Nanobody variants against monooxygenase nsrS

Target, monooxygenase nsrS from Aspergillus novofumigatus: MPAPADIQAATLNKFLAAWREGSAPDTMALWSDDFKQRLLPLSLGESSFRSRDQAALFYPGLVENLRNWELHIKEIVHDSARGTAAVYATSQADTPFSGEKWTNEYAIFLSFSEDGTKVCRLEEMMDSAFYQSFVPKFQRYLMGLGGLKK

Starting nanobody binder, numbered sequentially along the chain: AVQLQASGGGFVQPGGSLRLSCAASGFIGSINVMGWFRQAPGKEREFVSYIDLGTGETYYEDSVKGRFTISRDNSKNTVYLQMNSLRAEDTATYYCAALIISFGMMGLWYKFYWGQGTQVTVSS

This is the structural model for those sequences.
Amino acid sequence: MPAPADIQAATLNKFLAAWREGSAPDTMALWSDDFKQRLLPLSLGESSFRSRDQAALFYPGLVENLRNWELHIKEIVHDSARGTAAVYATSQADTPFSGEKWTNEYAIFLSFSEDGTKVCRLEEMMDSAFYQSFVPKFQRYLMGLGGLKK
Amino acid sequence: AVQLQASGGGFVQPGGSLRLSCAASGFIGSINVMGWFRQAPGKEREFVSYIDLGTGETYYEDSVKGRFTISRDNSKNTVYLQMNSLRAEDTATYYCAALIISFGMMGLWYKFYWGQGTQVTVSS
Repeated sequence: MPAPADIQAATLNKFLAAWREGSAPDTMALWSDDFKQRLLPLSLGESSFRSRDQAALFYPGLVENLRNWELHIKEIVHDSARGTAAVYATSQADTPFSGEKWTNEYAIFLSFSEDGTKVCRLEEMMDSAFYQSFVPKFQRYLMGLGGLKK
Repeated sequence: AVQLQASGGGFVQPGGSLRLSCAASGFIGSINVMGWFRQAPGKEREFVSYIDLGTGETYYEDSVKGRFTISRDNSKNTVYLQMNSLRAEDTATYYCAALIISFGMMGLWYKFYWGQGTQVTVSS
């Protein structure tokens, strides 16, 4: 039932290239019509999958606040018989506020569509320690900017 | 639909008090921050105060510290701004705002949502 391994591998390589480039449009172009996505760990309180339409609300904006995006793929596990893959990676970037670098660590899990040309499921395990440290600082920065935008 | 409904503005003499409230509805997921901004005619919108809805921590612009207090109700969907010792320079339209932040493998997303505003006029 799963698509040929080489079809899946081509899709995975496109997905990783889009991620490495920090290109939300190229990443989203690989989403199937029934694509669903969620953030992990579940303990951060966002346990439900988002539909394709829901995920599309925020993906285009994800990279807008970061400069000098770098992604370092550490490990790839491709299970072509199940039509799935897992990727371990880290990223770094510059943030718009001083004294704070974006540094994040990921385990992402994905499934390929039945024909293997798209991604139909994406789960993104985030670095919760970084999240808990970073978000309050970003909130304060953003609240200072809110008055500058109209 | 996402809505922020602000109320409580009015006319007050210098030294007086007003209490603003803002109720949020229609949000998917948790709101990270709610707060208040203000805009006087011919000026840029400026930050007034916010509360982190997860921790309860509060923050204030320097000119309002000690005079304004932000708080939330038990539901965490309504916030209040108690404004004491009001001055002519506090005259402005006050806007409630909500901030949602999300992480993703591609970075960091945020969105501000804004209420319509409520007028506060401190007559000298």

Nothing here is measured in a lab: every structure and every outcome is a computed prediction.

1. Problem: Leu99Trp and Met106Val, in the starting binder's CDR3 loop: good idea or bad idea? Solution: Neither, really. Predicted binding holds steady. Trp99 hydrogen-bonds to target Gln139 but loses leucine's contact with Leu142, while Val106 still touches target Trp19, Tyr59 and Leu62. The starting binder remains the template, the best design so far, on which the next is built.

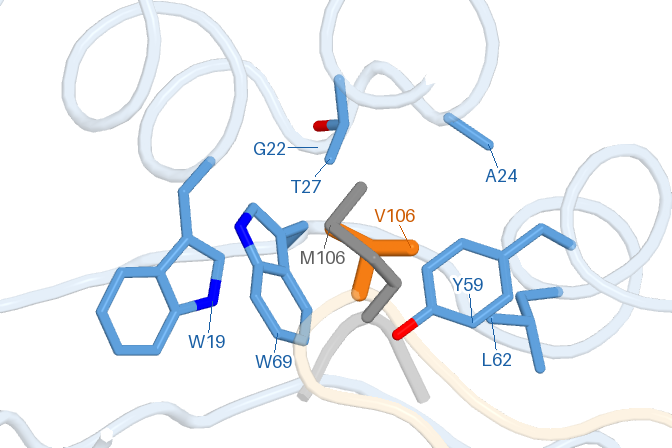
Met106Val, with the old side chain gray, the new one orange, and target residues including Trp19, Tyr59 and Leu62 blue. In every panel, a dashed line is a polar contact in that particular model; the text follows the consensus of the predictions, so the two can differ.

2. Problem: Do Met106Arg, Leu108Val and Trp109Tyr in CDR3 reduce affinity? Solution: No, predicted affinity rises slightly, and this becomes the template. Val108 keeps the backbone hydrogen bond to target Leu62 and adds one to Asn65. Arg106 reaches target Trp69 but leaves Trp19, Tyr59 and Leu62, and Tyr109 keeps tryptophan's contacts. The added bond may help, but no mutation is tested alone.

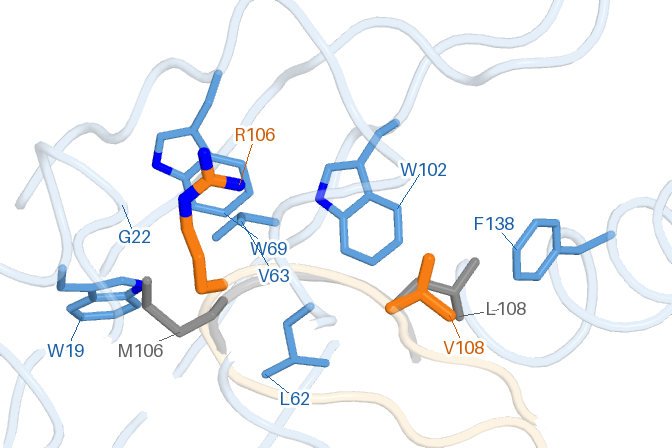
Met106Arg and Leu108Val with target Leu62, Trp69, Trp102 and Phe138.

3. Problem: Do Phe103Ile and Met105Ala in CDR3 improve binding? Solution: No, the prediction is roughly neutral, and the template stays. Ile103 meets the same hydrophobic target patch, including Trp102, Met126 and Phe134. Ala105 gives up target Phe15 and Leu122 but keeps backbone hydrogen bonds to Trp19 and Glu124, suggesting that a long side chain is dispensable there.

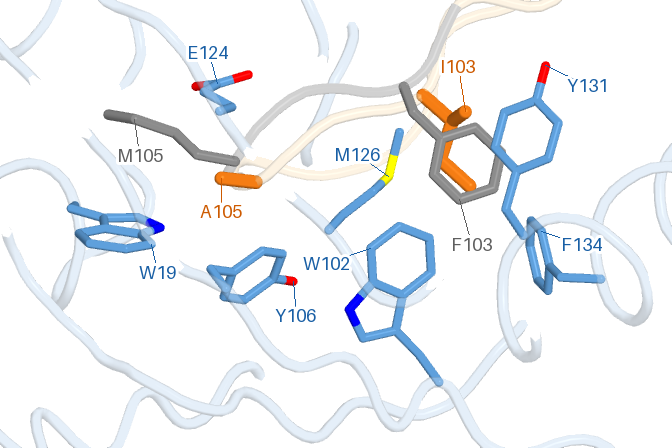
Phe103Ile and Met105Ala with target Trp19, Trp102, Glu124 and Met126.

4. Problem: Is Asn32Leu in CDR1 with Tyr59Val in CDR2 a downgrade from the template? Solution: Yes, a predicted downgrade. Leu32 rests against target Val135 and Gln139, which asparagine only grazes. Val59, however, loses tyrosine's hydrogen bond and packing with target Arg140, a loss that may outweigh the added contact.

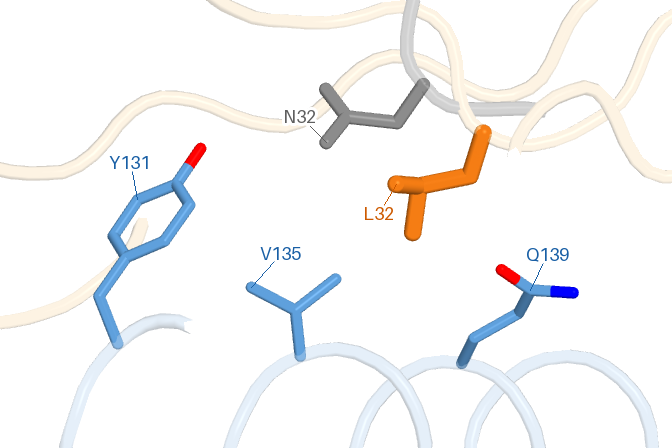
Asn32Leu with target Tyr131, Val135 and Gln139.

5. Problem: Do Arg106Met, Val108Ala and Tyr110His in CDR3 cost us anything? Solution: Yes, a little predicted binding is lost. Met106 regains target Trp19, Tyr59 and Leu62, and His110 hydrogen-bonds to target Asn65 instead of Lys149. Ala108 loses the backbone bonds to target Leu62 and Asn65, a plausible source of the cost.

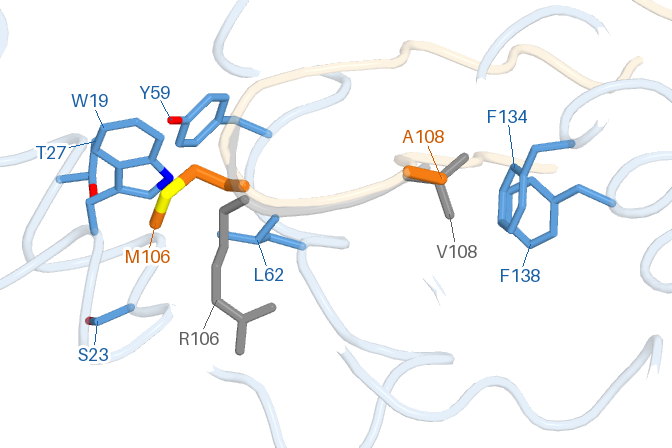
Arg106Met and Val108Ala with target Trp19, Leu62, Phe134 and Phe138.

6. Problem: Met105Ala, Arg106Met and Val108Ala: good idea or bad idea? Solution: Neither. Modelled binding holds steady, and the template stays. Ala105 retains all three backbone hydrogen bonds, to target Trp19, Tyr106 and Glu124, and Met106 spreads across target Trp19, Thr27 and Leu62. Ala108 again lacks valine's backbone bonds, so gains and losses may cancel.

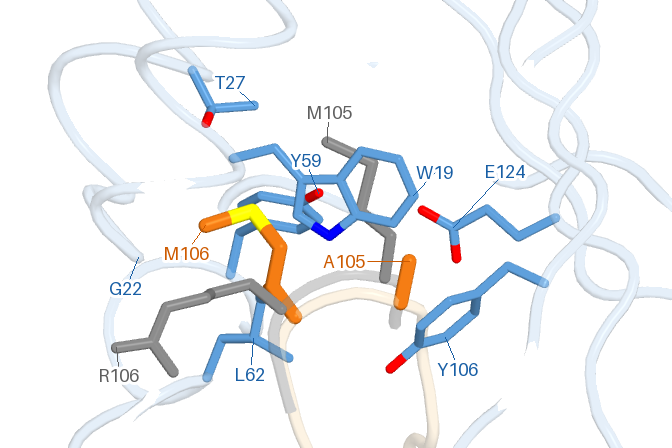
Arg106Met and Met105Ala with target Trp19, Thr27, Leu62 and Glu124.

7. Problem: Do Phe103Asn and Arg106Val reduce affinity? Solution: Yes, predicted affinity decreases. Asn103 picks up target Leu39 but loses Trp102, Phe134 and Val135, while Val106 trades target Val63 and Trp69 for Leu62. A small polar amide probably suits the hydrophobic patch less well than phenylalanine or isoleucine, though valine may contribute.

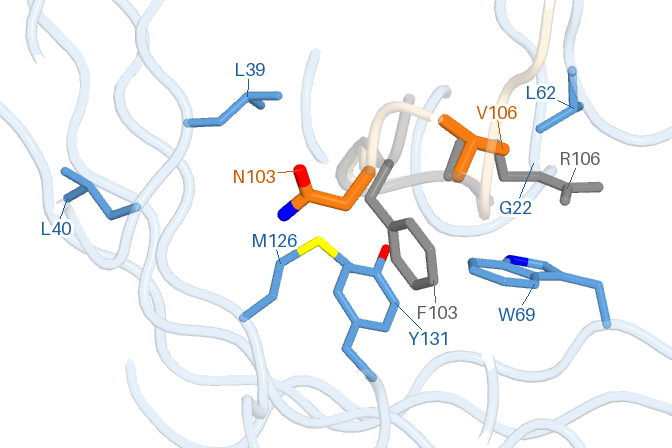
Phe103Asn and Arg106Val with target Leu39, Leu62, Met126 and Tyr131.

8. Problem: Does Tyr110His alone improve binding? Solution: Yes, slightly, in the prediction, and this becomes the template. The smaller ring stays against target Phe138 and Leu142, exchanging a hydrogen bond to target Lys149 for one to Asn65. Histidine can donate or accept a hydrogen bond, which may suit that amide.

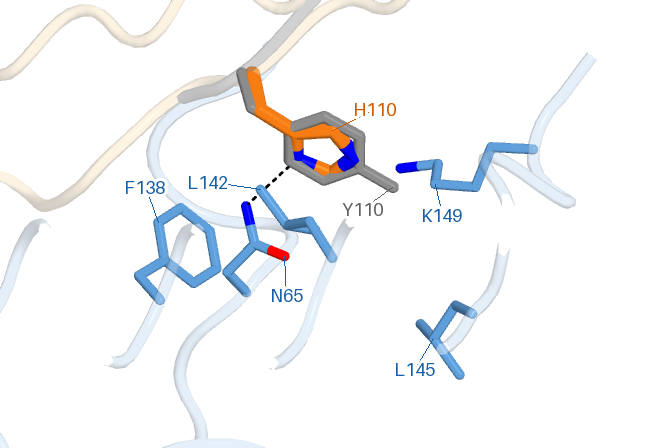
Tyr110His with target Asn65, Phe138, Leu142 and Lys149.

9. Problem: Do Met105Ala and Arg106Met cost us anything on this template? Solution: No, predicted binding improves, and both are carried forward. Ala105 keeps its three backbone bonds. Where Arg106 touches only target Gly22, Met106 also reaches Ser23, Ala24, Thr27, Tyr59, Leu62 and Val63. An uncharged chain plausibly fits this largely nonpolar surface better, but design 2 gains with arginine, so the benefit may depend on neighbors such as Ala105.

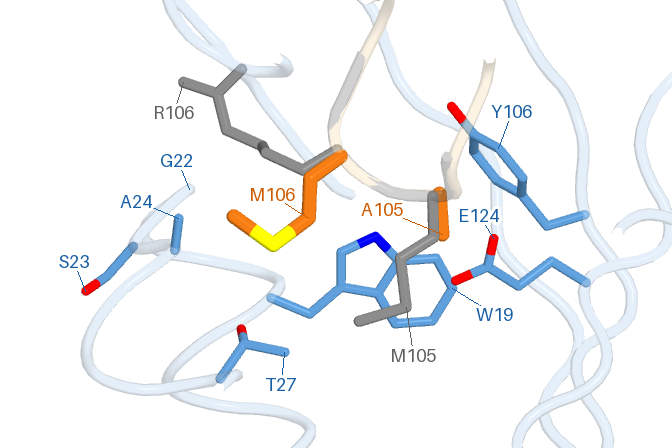
Arg106Met and Met105Ala with target Trp19, Gly22, Ala24 and Glu124.

10. Problem: Should Tyr50Met in CDR2, with Ala105Asn and Tyr109Leu, be considered a downgrade? Solution: Yes, a computed downgrade. Met50 still touches target Met143, Leu109 keeps tyrosine's partners, and Asn105 adds a hydrogen bond to target Tyr59. Binder Val33 and Phe37 slip away from target Met143, but the contacts give no clear cause.

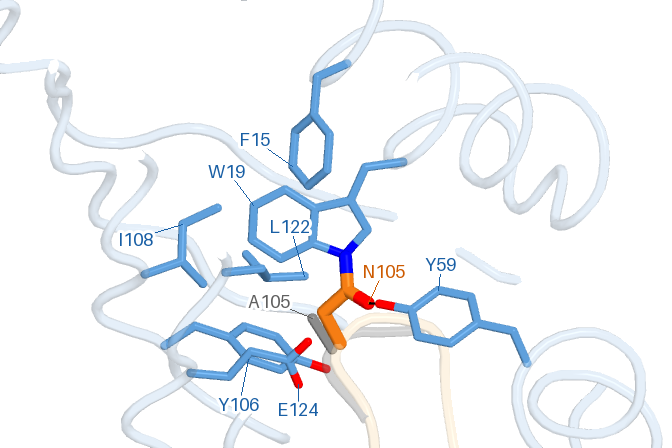
Ala105Asn with target Trp19, Tyr59, Tyr106 and Glu124.

11. Problem: Ile101Ser, Ser102Met and Ala105Tyr in CDR3: good idea or bad idea? Solution: Bad idea; predicted binding drops. Ser101 loses isoleucine's packing against target Phe138 and Gln139, while Met102 stays on target Phe58. Tyr105 keeps the backbone bonds and reaches target Phe15, Ile108 and Leu122. Lost packing at binder position 101 or excess bulk at 105 could be responsible.

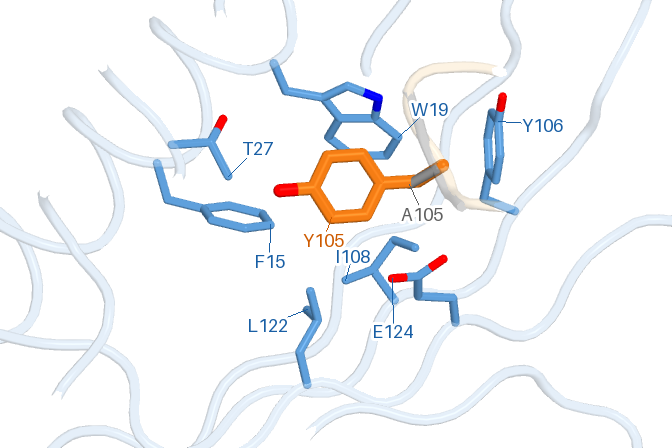
Ala105Tyr with target Phe15, Trp19, Ile108 and Leu122.

12. Problem: Does Gly104Asn in CDR3 reduce affinity? Solution: No, predicted affinity seems steady, and the template stays. Glycine hardly meets the target, whereas Asn104 hydrogen-bonds to target Tyr59 and touches Leu62 and Glu124. Neighboring binder Ala105 loses its backbone bonds to target Tyr106 and Glu124, perhaps offsetting the gain.

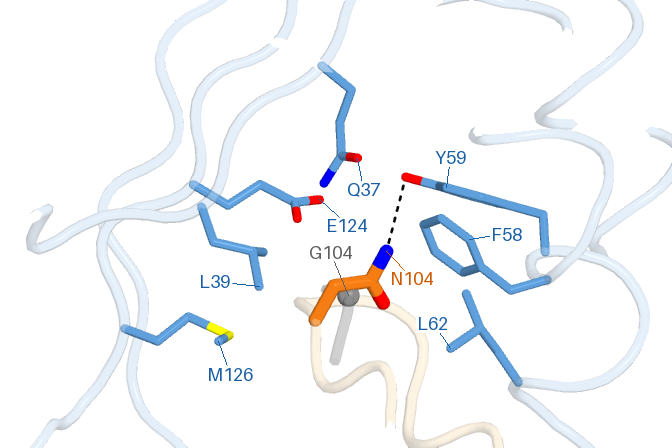
Gly104Asn with target Tyr59, Leu62 and Glu124.

13. Problem: Does Tyr109Trp improve binding? Solution: No, it is modelled as roughly neutral, so tyrosine stays. Both rings lie against target Phe58, Gly61 and Leu62. The larger ring finds no new partner, suggesting that tyrosine already covers this helix face adequately.

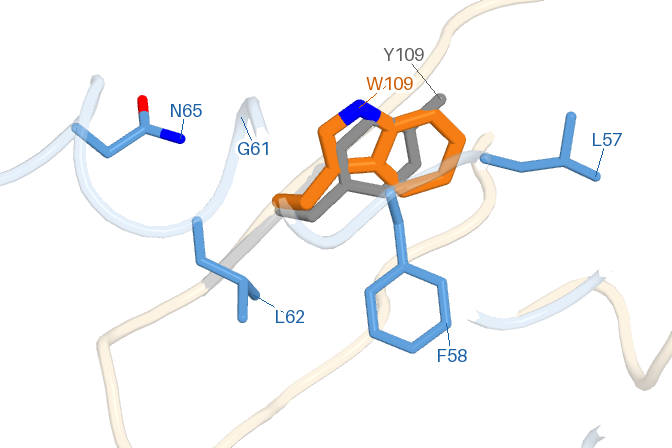
Tyr109Trp with target Phe58, Gly61 and Leu62.

14. Problem: Is Gly104Leu with His110Met a downgrade from the template? Solution: Yes, a predicted downgrade. Leu104 gains contacts that include target Leu39 and Leu62, which binder Phe103 and Met106 respectively lose. Met110 lacks the hydrogen bond to target Asn65. Crowding within the loop is a possible cause, although the two effects cannot be separated.

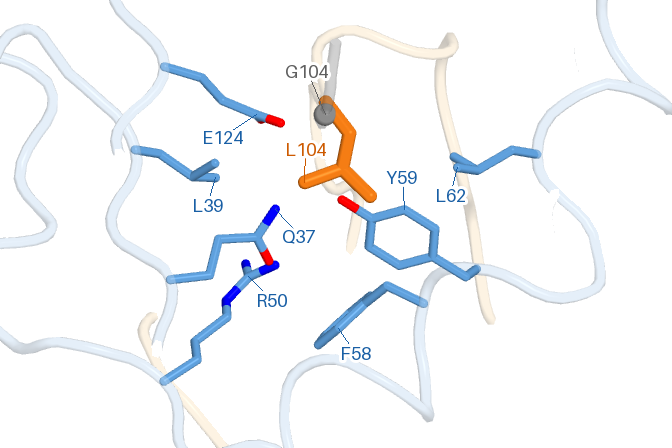
Gly104Leu with target Leu39, Phe58, Tyr59 and Leu62.

15. Problem: Does His110Tyr cost us anything? Solution: No cost; predicted binding holds, and histidine stays. Tyr110 keeps target Phe138 and Leu142 and bonds to Lys149 instead of Asn65, so histidine's earlier edge seems to depend on context. This design differs from design 6 only in having Val108 rather than alanine, and it matches a better template, which indirectly favors valine.

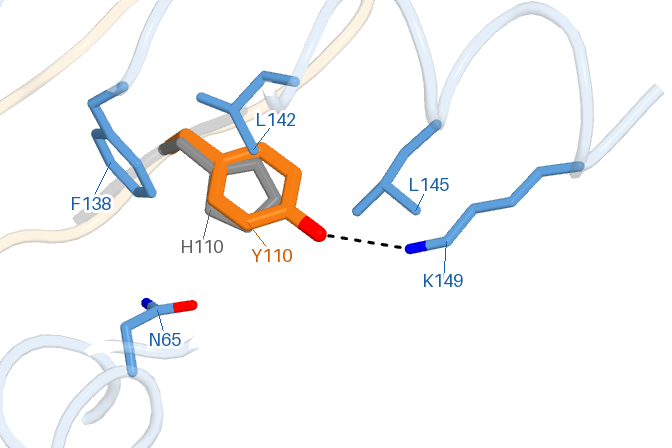
His110Tyr with target Asn65, Phe138, Leu142 and Lys149.

16. Problem: Tyr109Phe: good idea or bad idea? Solution: Neither, really. Computed binding holds steady, and the template is unchanged. Phe109 covers target Phe58, Gly61 and Leu62 just as tyrosine does, so the hydroxyl appears to add little.

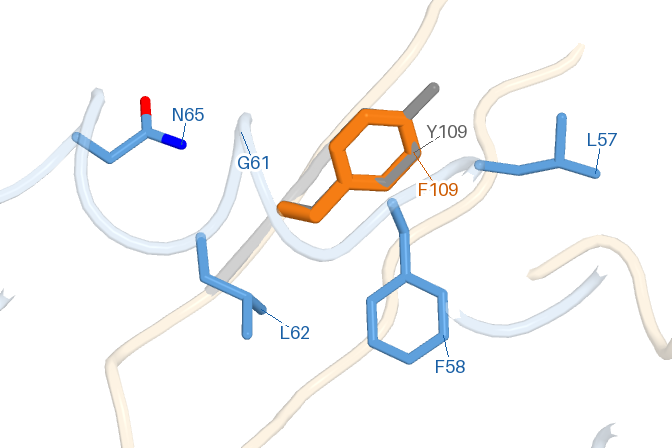
Tyr109Phe with target Phe58, Gly61 and Leu62.

17. Problem: Does Asp52His in CDR2 reduce affinity? Solution: Yes, predicted affinity decreases. Asp52 hydrogen-bonds to target Gln139, whereas His52 only brushes it, and binder Leu99 loses its contact there too. The compact carboxylate is probably a better partner for the glutamine amide than the bulkier ring.

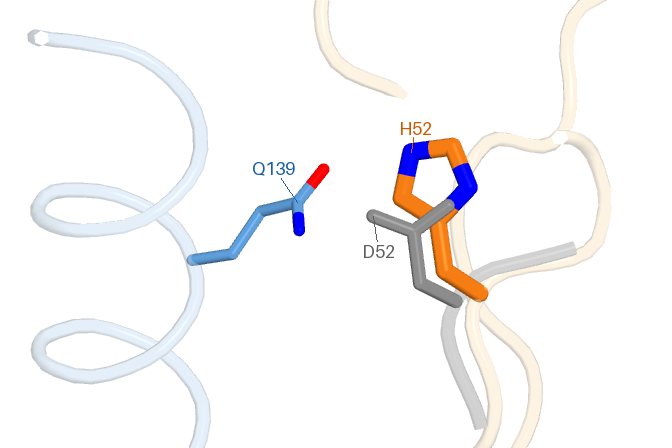
Asp52His with target Gln139.

18. Problem: Do Met106Leu and Tyr109Trp improve binding? Solution: No, the prediction is roughly neutral, and the template stays. Leu106 keeps most of methionine's partners, trading target Ser23 and Thr27 for Trp19, and Trp109 covers the same helix face as tyrosine. Either nonpolar chain appears to serve at binder position 106.

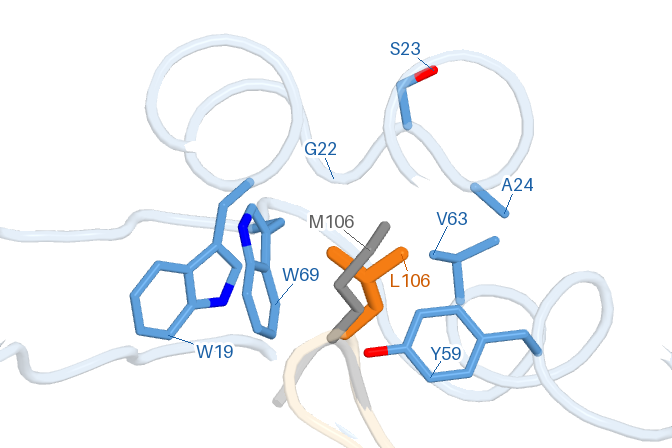
Met106Leu with target Trp19, Ala24, Tyr59 and Val63.

The best overall is design 9: AVQLQASGGGFVQPGGSLRLSCAASGFIGSINVMGWFRQAPGKEREFVSYIDLGTGETYYEDSVKGRFTISRDNSKNTVYLQMNSLRAEDTATYYCAALIISFGAMGVYHKFYWGQGTQVTVSS

It differs from the start by Met105Ala, Leu108Val, Trp109Tyr and Tyr110His, and is predicted to bind far better, with a confidently modelled interface.

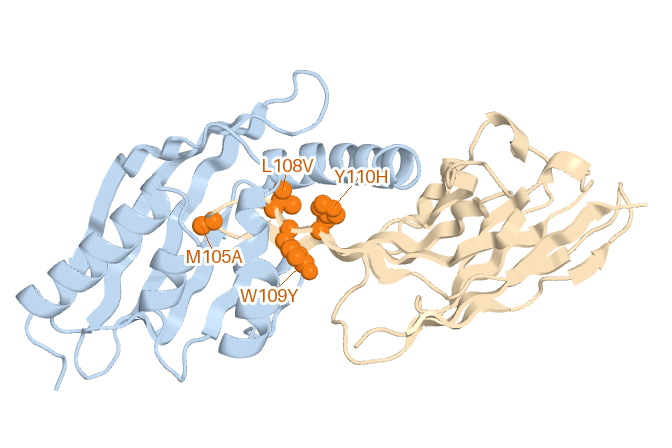
The final complex, with the target pale blue, the binder pale orange, and side chains that differ from the start as orange spheres.

The predictions favor an interface carried mainly by CDR3, combining hydrophobic packing with backbone hydrogen bonds. Binder position 103 suits a sizable hydrophobe against target Trp102, Met126 and Phe134. At 105, alanine is enough to present the backbone to target Trp19, Tyr106 and Glu124, and it pairs well with methionine or leucine at 106. Binder Val108 supports backbone bonds to target Leu62 and Asn65. Position 109 accepts tyrosine, phenylalanine or tryptophan, and 110 accepts histidine or tyrosine. Along the target helix bearing Phe138, Gln139 and Arg140, the predictions favor keeping binder Asp52 and, less certainly, binder Ile101 and Tyr59.

The clearest thing to avoid in the binder is histidine at 52. Combined mutations also argue, more tentatively, against small polar residues at 101 or 103, leucine at 104, asparagine or tyrosine at 105, and alanine at 108. Extra contacts seem to offer little when they displace existing packing or backbone bonds.